Researcher: The target is a VPS37 C-terminal domain-containing protein from Platyhelminthes: MSGNQDDIDDKEQGNIQSSASVLSDISILNIAKALTENDMRVFLLLNIPLTICINNYEEMRTFNQREAAFSQKTLMYWKKLRETVKDDIKIAELEYALRQSDHKELADILVERNRMNLEITRDLLQK

The starting binder is an antibody Fv: VH: EVTLKESGPALVKPTQTLTLTCTFSGFSLSTGFFAAGWIRQPPGKALEWLANIISGDIKAYNPSLKNRLTISKDTSKNQVVLTMTNMDPVDTATYYCARISVKGFEVWGQGTMVTVSS VL: DIQMTQSPSSLSASVGDRVTITCLASEDIYKYLAWYQQKPGKAPKLLIYAADKLASGVPSRFSGSGSGTDYTLTISSLQPEDFATYYCQQYKTTPWTFGGGTKVEIK

Backbone model:
């Protein structure tokens, strides 16, 4: 379990923006799209409150949305929730959650694309 | 309307294993998302969270009791099951199950009193 | 683990009184806080969720407020049926934790 420390030193500057390409909105939405199966464990390991996960799941069912809508909204919520946290910490948290949820291949893609400073694109997620 | 009912033994001897069931009515555990938990309350004392179970066989346990607790579901009987090993007189309490929603513990069973005594 | 400190542990009040119960979390719980009412021999009943939202069927004399670590349950005009013990609970992060309870006695 990686350390979960807030970016206390960065808050005073008021400019705590992520620049990591694997954490871009496009990357996060593509990662989440690959989680369209029963992947609630990923979100709980990311410390997203259970009631948010329940809300987003029930919303998807109530409005007859695609399963990817639940995963995309929930992972985007995580990104917003953690926006003050350093990118390397968020990437480590996401890698851990994916590996612990039987998503080794997606976690490997995350690590490799981060090393290259590239976004995660749809063509990489062919399952 | 969703209702929950706990069942299990009223009396357990020290060192024995307690098994409690929570039966859902008005909701099917085999369809859709669900989340449920167990809470206990010693006589005259505060509520204490024990465990949650979420769809996809995802579980969380009170760390002070984690080696003693097992939560599971039996969808054929529409039940959530709690097992607690090595019972001790200090575990004497009313045990509640509850359905978890966006509102937290929204619906509670009536509770079942478990006394641990020789 | 997030500790919940509830105060007072007990109080006595008259019908019609305004009653205030406080709950302090050991860290920010982002309004993931619920209040429960428990009458003797009965299961707890959800009163307030998300710190300030009334559960279905709960009388409007009950209200919740607060943010961060400091939360309050208020009964604006105490009624005889409000004799009970009240619990706060955080549900932000497991282990989910309850306050120690506040027993409200009516004079």
């Amino acid at each position: 379990m990686s350390g979960n420390q807030d970016d206390i030193d960065d808050k005073e500057q008021g400019n705590i923006q992520s620049s990591a390409s694997v954490l871009s909105d496009i990357s996060i939405l593509n990662i989440a799209k690959a989680l369209t199966e029963n992947d609630m464990r990923v979100f709980l390991l990311l410390n997203i409150p259970l009631t948010i996960c329940i809300n987003n799941y029930e919303e998807m069912r109530t409005f007859n949305q695609r399963e990817a809508a639940f995963s995309q909204k929930t992972l985007m919520y995580w990104k917003k929730l953690r926006e003050t946290v350093k990118d390397d910490i968020k990437i480590a948290e996401l890698e851990y959650a994916l590996r612990q949820s039987d998503h080794k291949e997606l976690a490997d893609i995350l690590v490799e694309r981060n090393r290259m400073n590239l976004e995660i694109t749809r063509d990489l997620l062919q399952k | 309307e969703v209702t929950l009912k706990e069942s299990g033994p009223a009396l357990v001897k020290p060192t024995q294993t307690l098994t409690l069931t929570c039966t859902f009515s008005g909701f099917s555990l085999s369809t859709g998302f669900f989340a449920a938990g167990w809470i206990r309350q010693p006589p005259g004392k505060a509520l204490e969270w024990l465990a949650n179970i979420i769809s996809g066989d995802i579980k969380a346990y009170n760390p002070s009791l984690k080696n003693r607790l097992t939560i599971s579901k039996d969808t054929s009987k529409n039940q959530v099951v709690l097992t607690m090993t090595n019972m001790d007189p200090v575990d004497t309490a009313t045990y509640y199950c509850a359905r978890i929603s966006v509102k937290g513990f929204e619906v509670w069973g009536q509770g079942t009193m478990v006394t641990v005594s020789s | 683990d997030i500790q919940m400190t509830q105060s007072p542990s007990s109080l006595s009040a008259s019908v019609g009184d305004r009653v205030t119960i406080t709950c302090l979390a050991s860290e920010d719980i982002y309004k993931y806080l619920a209040w429960y009412q428990q009458k003797p021999g009965k299961a707890p009943k959800l009163l307030i969720y998300a710190a300030d939202k009334l559960a279905s069927g709960v009388p409007s004399r009950f209200s919740g407020s607060g943010s961060g670590t400091d939360y309050t349950l208020t009964i604006s005009s105490l009624q005889p049926e409000d004799f009970a013990t009240y619990y706060c609970q955080q549900y932000k992060t497991t282990p989910w934790t309850f306050g120690g309870g506040t027993k409200v006695e009516i004079k």

Where do they meet?

Modeller: All structures and binding outcomes here are computed, not measured. Numbering is sequential along each chain.

The site is mostly helical. Target Leu50 lies against heavy Ile54, heavy Ile100 and light Trp96. Heavy Phe33 and Ile58 cover the region around target Met40, and heavy Asp57 makes a backbone hydrogen bond to target Arg41. Heavy Val102 meets target Ile54 and Asn55, light Tyr91 meets target Thr51, and light Tyr32 sits by target Pro49, Ile52 and Tyr77.

Researcher: Is the interaction likely to be reinforced by heavy Val102Ala together with light Lys92Phe?

Modeller: Yes, likely reinforced, and this variant becomes the parent sequence. In CDR-H3, alanine keeps target Asn55 but gives up target Ile54. In CDR-L3, where lysine only grazes target Pro49, phenylalanine rests against both Pro49 and Leu81. A ring plausibly suits these nonpolar neighbours better than a charge, but neither substitution can be credited alone.

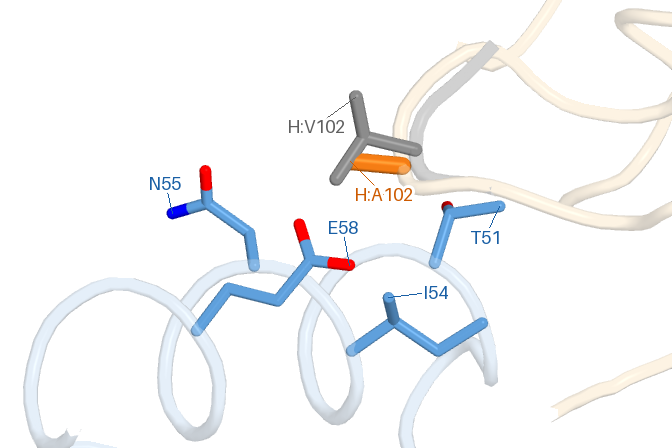
Heavy Val102Ala, with the old side chain in gray, the new one in orange, and target Thr51, Ile54, Asn55 and Glu58 in blue. These views use one predicted model apiece and draw its polar contacts as dashes; a bond that most other predictions lack is treated as absent in the text.

Researcher: Suppose heavy Phe33Tyr were present. Would this be a poorer binder?

Modeller: Yes, a poorer one by prediction. Either ring at this CDR-H1 position contacts target Met40, Ile54 and Tyr57, so the contacts don't explain it. Burying a hydroxyl among largely nonpolar groups may be costly.

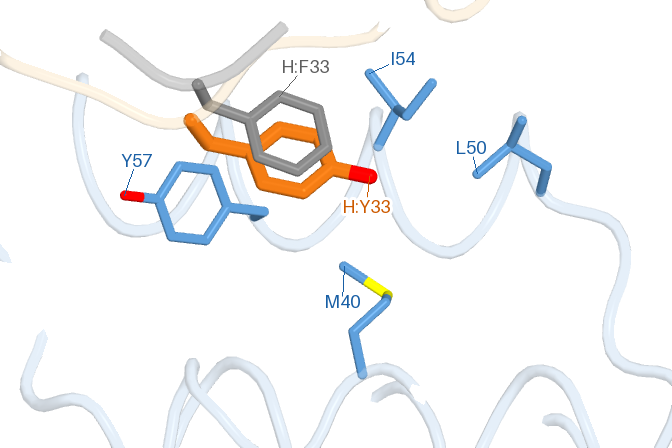
Heavy Phe33Tyr with target Met40, Leu50, Ile54 and Tyr57.

Researcher: Is binding enhanced by the light Phe92Tyr variant?

Modeller: No, predicted binding is essentially unaltered, so phenylalanine stays. Tyrosine holds target Pro49 and loses Leu81, which suggests that the leucine contact adds little.

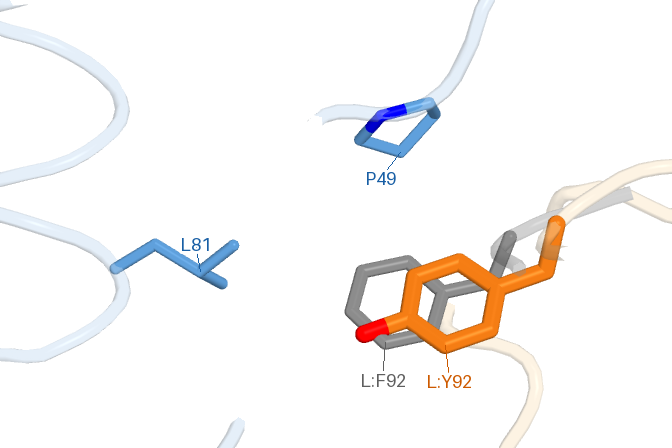
Light Phe92Tyr with target Pro49 and Leu81.

Researcher: Is the heavy Phe33Ile variant predicted to bind more strongly?

Modeller: Yes, it appears to, and it becomes the parent sequence. Isoleucine retains target Met40 and Tyr57, leaves target Ile54, and picks up target Glu37 and Phe70. A compact, branched hydrocarbon may fit this surface better than a flat ring.

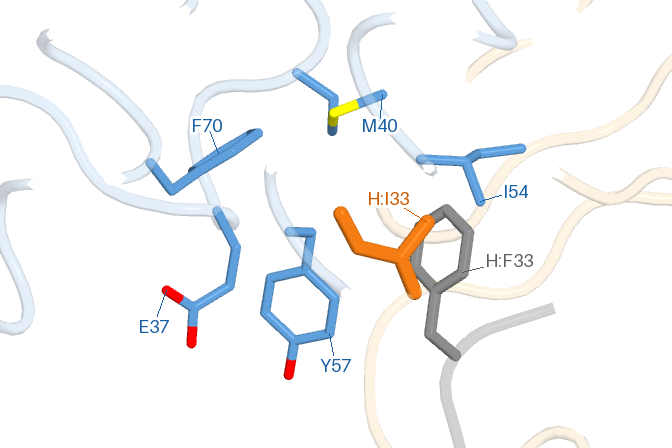
Heavy Phe33Ile with target Glu37, Met40, Ile54, Tyr57 and Phe70.

Researcher: Heavy Ile100Leu: good idea or bad idea for binding?

Modeller: Bad idea; predicted binding drops sharply. This CDR-H3 residue still meets target Leu50 and even adds target Ile54, so the contacts don't account for the drop. Leucine branches one carbon farther from the backbone, and that shape may sit poorly in the middle of the interface.

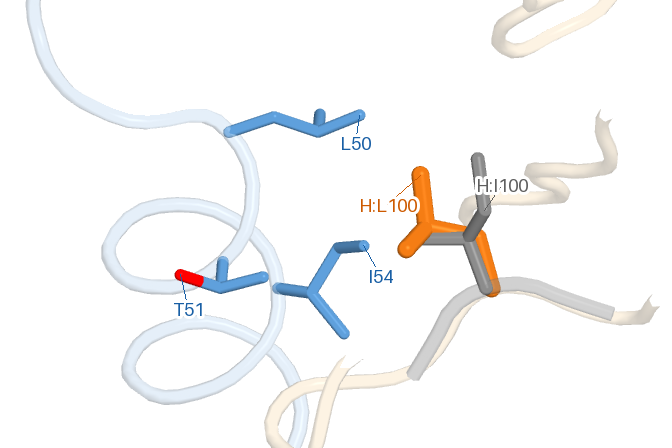
Heavy Ile100Leu with target Leu50, Thr51 and Ile54.

Researcher: Is the interaction likely to be reinforced by heavy Ile58Asp?

Modeller: No, likely left as is, and isoleucine stays. Aspartate in CDR-H2 keeps target Arg41 and Leu44 but loses Met40. Elsewhere, light Tyr32 gains packing against target Tyr77, and light Phe92 against target Leu81. Those gains, or a negative charge near the arginine, may offset the loss, though no salt bridge is evident.

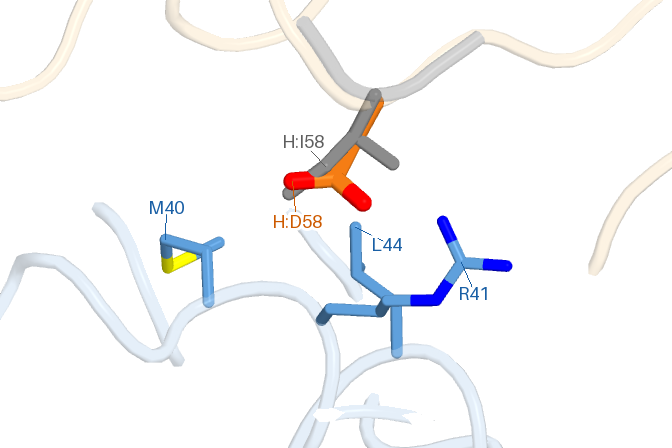
Heavy Ile58Asp with target Met40, Arg41 and Leu44.

Researcher: Suppose heavy Gly104Ile were present. Would the antibody bind more poorly?

Modeller: Yes, it is expected to. Like glycine, isoleucine only brushes target Thr51, while contacts vanish elsewhere: heavy Ile100 with target Leu50, light Tyr32 with target Ile52, and light Phe92 with target Pro49. CDR-H3 may need glycine's small size or backbone freedom for both chains to seat properly.

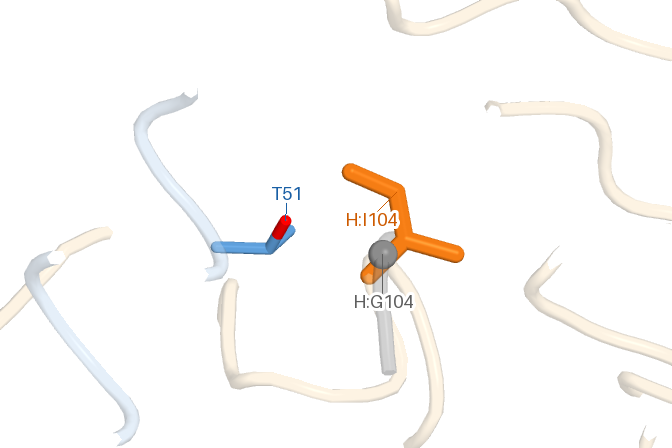
Heavy Gly104Ile with target Thr51.

Researcher: Is binding enhanced by heavy Ala35Leu?

Modeller: No, computed binding is greatly diminished. Alanine in CDR-H1 scarcely reaches target Leu50 and Ile54, whereas leucine presses against both. However, heavy Ile33 loses target Glu37 and Met40, and heavy Ile100 loses target Leu50. The extra bulk seems to make its contacts at its neighbours' expense.

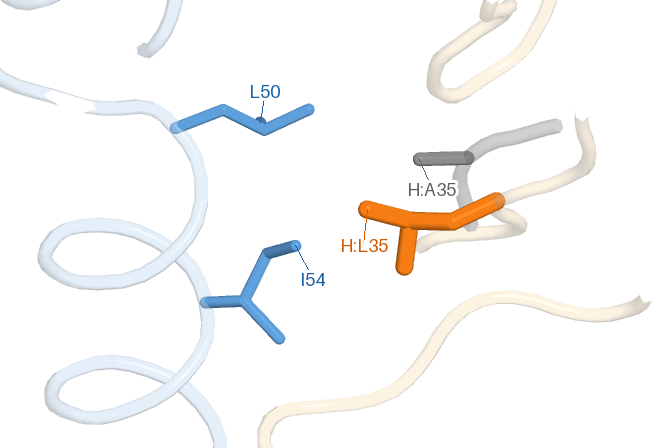
Heavy Ala35Leu with target Leu50 and Ile54.

Researcher: Is the light Phe92Ile variant predicted to bind more strongly?

Modeller: No, it appears comparable, so the parent sequence stands. In that sequence, phenylalanine rests only on target Pro49, and isoleucine does the same, so a ring seems unnecessary. The hydrogen bond from light Tyr32 to target Tyr77 also disappears, with no apparent net cost.

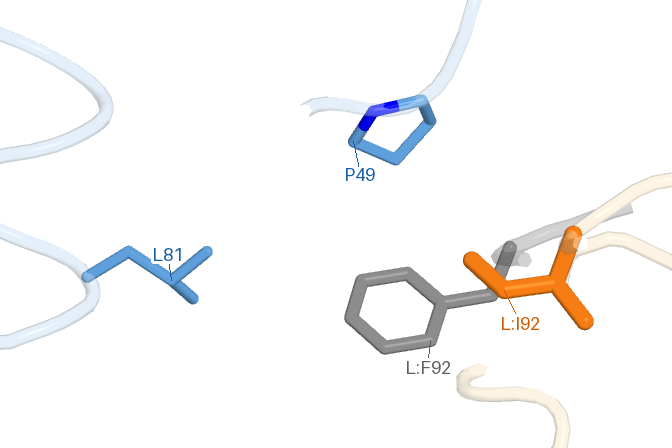
Light Phe92Ile with target Pro49 and Leu81.

Researcher: What about heavy Ala102His, good idea or bad?

Modeller: Bad idea; modelled binding drops. Both residues contact target Asn55, which leaves the cause open. The larger, polar ring may be harder to accommodate against the helix than a methyl group.

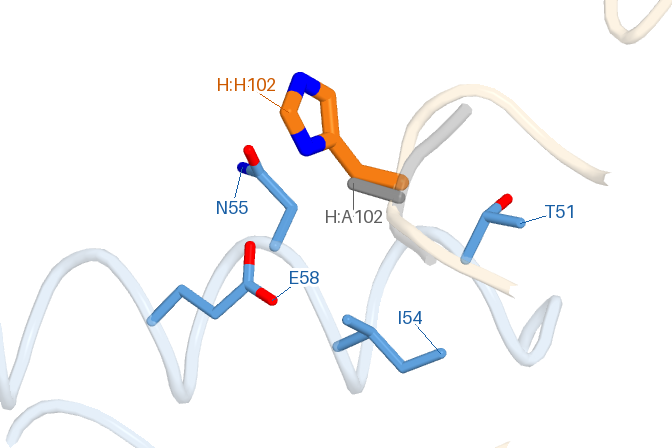
Heavy Ala102His with target Thr51, Ile54, Asn55 and Glu58.

Researcher: Is the interaction likely to be reinforced by heavy Ile33Trp with light Phe92Val?

Modeller: No, likely severely undermined. Tryptophan touches target Met40, Ile54 and Tyr57, as the other rings at that position do, and forfeits Glu37 and Phe70. Valine hardly reaches target Pro49, and heavy Ile100 comes away from target Leu50. Too much bulk at one position and too little at the other could both contribute, but their effects can't be separated.

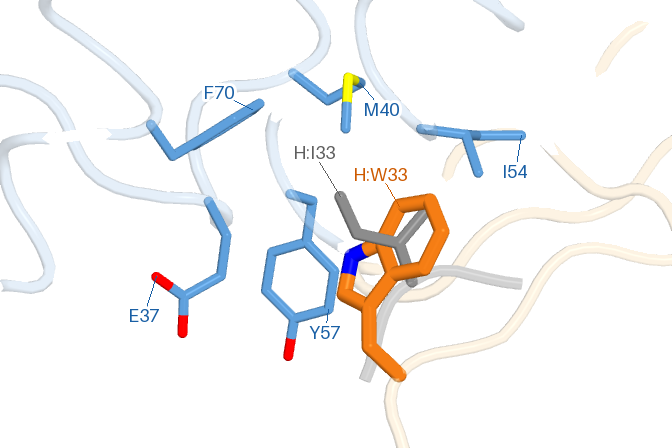
Heavy Ile33Trp with target Glu37, Met40, Ile54, Tyr57 and Phe70.

Researcher: Suppose heavy Ile54Trp and heavy Ile58Glu were both present. Would this be a poorer binder?

Modeller: Yes, predicted to be a far poorer one. In the parent sequence, heavy Ile54 lies on target Leu50, and heavy Ile58 on target Met40, Arg41 and Leu44. The variant can't be placed reliably on the target, so its contacts are unknown. Since heavy position 58 tolerates aspartate, crowding by tryptophan is a reasonable suspicion, but no variant isolates it.

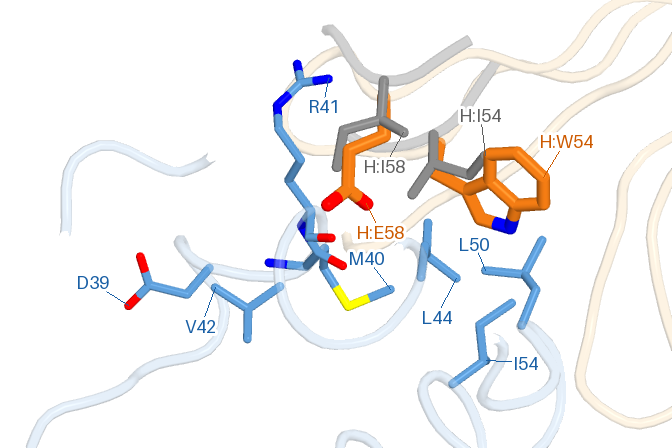
Heavy Ile54Trp and Ile58Glu laid onto the pose of the parent sequence, with target Asp39, Met40, Arg41, Val42, Leu44, Leu50 and Ile54.

Researcher: Is binding enhanced by heavy Ile58Trp?

Modeller: No, it is predicted to be diminished. Tryptophan keeps target Arg41 and Leu44 and loses Met40. Aspartate loses that same contact without a net penalty, so tryptophan's bulk, or a lack of compensating interactions, may be the difference.

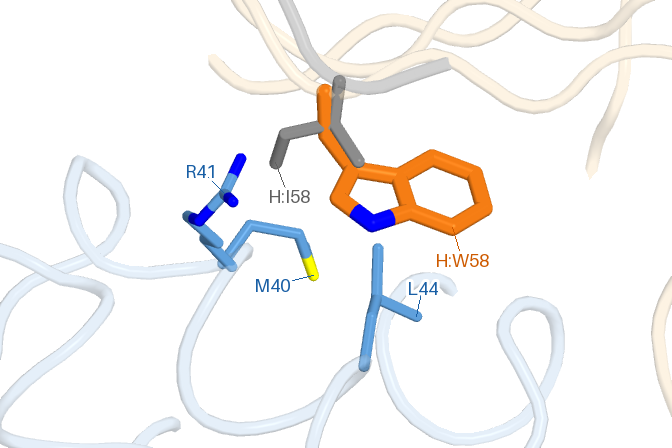
Heavy Ile58Trp with target Met40, Arg41 and Leu44.

Researcher: Is the light Tyr32Phe variant predicted to bind more strongly?

Modeller: Yes, it appears to, and the substitution is kept. The CDR-L1 ring stays against target Pro49 and Ile52, while the hydrogen bond to target Tyr77 goes with the hydroxyl. That bond may not repay the cost of taking the hydroxyl out of water, which fits its apparently harmless loss in the light Phe92Ile variant.

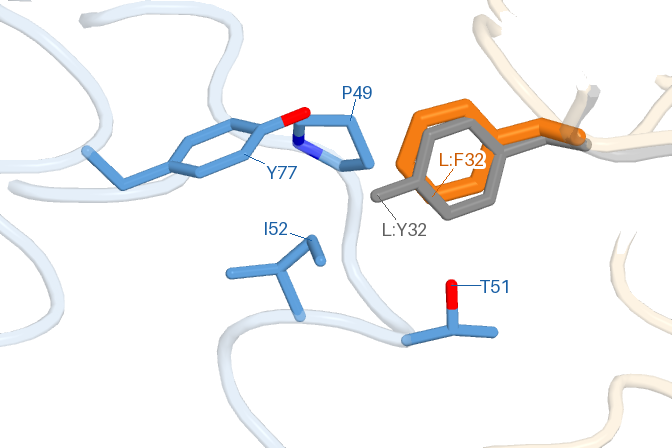
Light Tyr32Phe with target Pro49, Thr51, Ile52 and Tyr77.

Researcher: Which design ranks best overall?

Modeller: The one carrying heavy Phe33Ile and Val102Ala with light Tyr32Phe and Lys92Phe. It is predicted to bind far better than the start, and its interface is modelled with confidence. Its sequence is: VH: EVTLKESGPALVKPTQTLTLTCTFSGFSLSTGIFAAGWIRQPPGKALEWLANIISGDIKAYNPSLKNRLTISKDTSKNQVVLTMTNMDPVDTATYYCARISAKGFEVWGQGTMVTVSS VL: DIQMTQSPSSLSASVGDRVTITCLASEDIYKFLAWYQQKPGKAPKLLIYAADKLASGVPSRFSGSGSGTDYTLTISSLQPEDFATYYCQQYFTTPWTFGGGTKVEIK

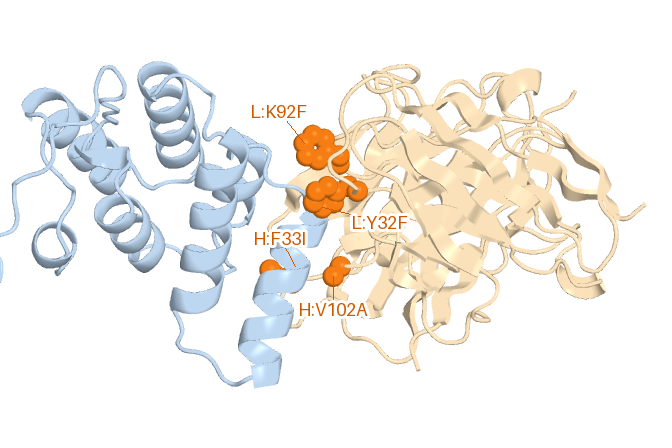
The whole final complex, with the target in pale blue, the binder in pale orange, and side chains that differ from the start as orange spheres.

Researcher: What does this target want from a binder?

Modeller: The predictions favor a closely fitted, mostly nonpolar surface. Heavy Ile54, heavy Ile100 and light Trp96 surround target Leu50, with light Tyr91 on target Thr51, though no variant tests those two light residues. Shape appears to matter: isoleucine is preferred to leucine at heavy 100, and to aromatic rings at heavy 33, beside target Met40 and Tyr57.

Near target Pro49, they favor phenylalanine over tyrosine at light 32, while light 92 accepts phenylalanine, tyrosine or isoleucine. Near target Arg41, heavy 58 accepts isoleucine or aspartate but fares worse with tryptophan.

They also favor keeping heavy Ala35, Ala102 and Gly104 small. Added bulk at those positions is best avoided, even where it creates new contacts.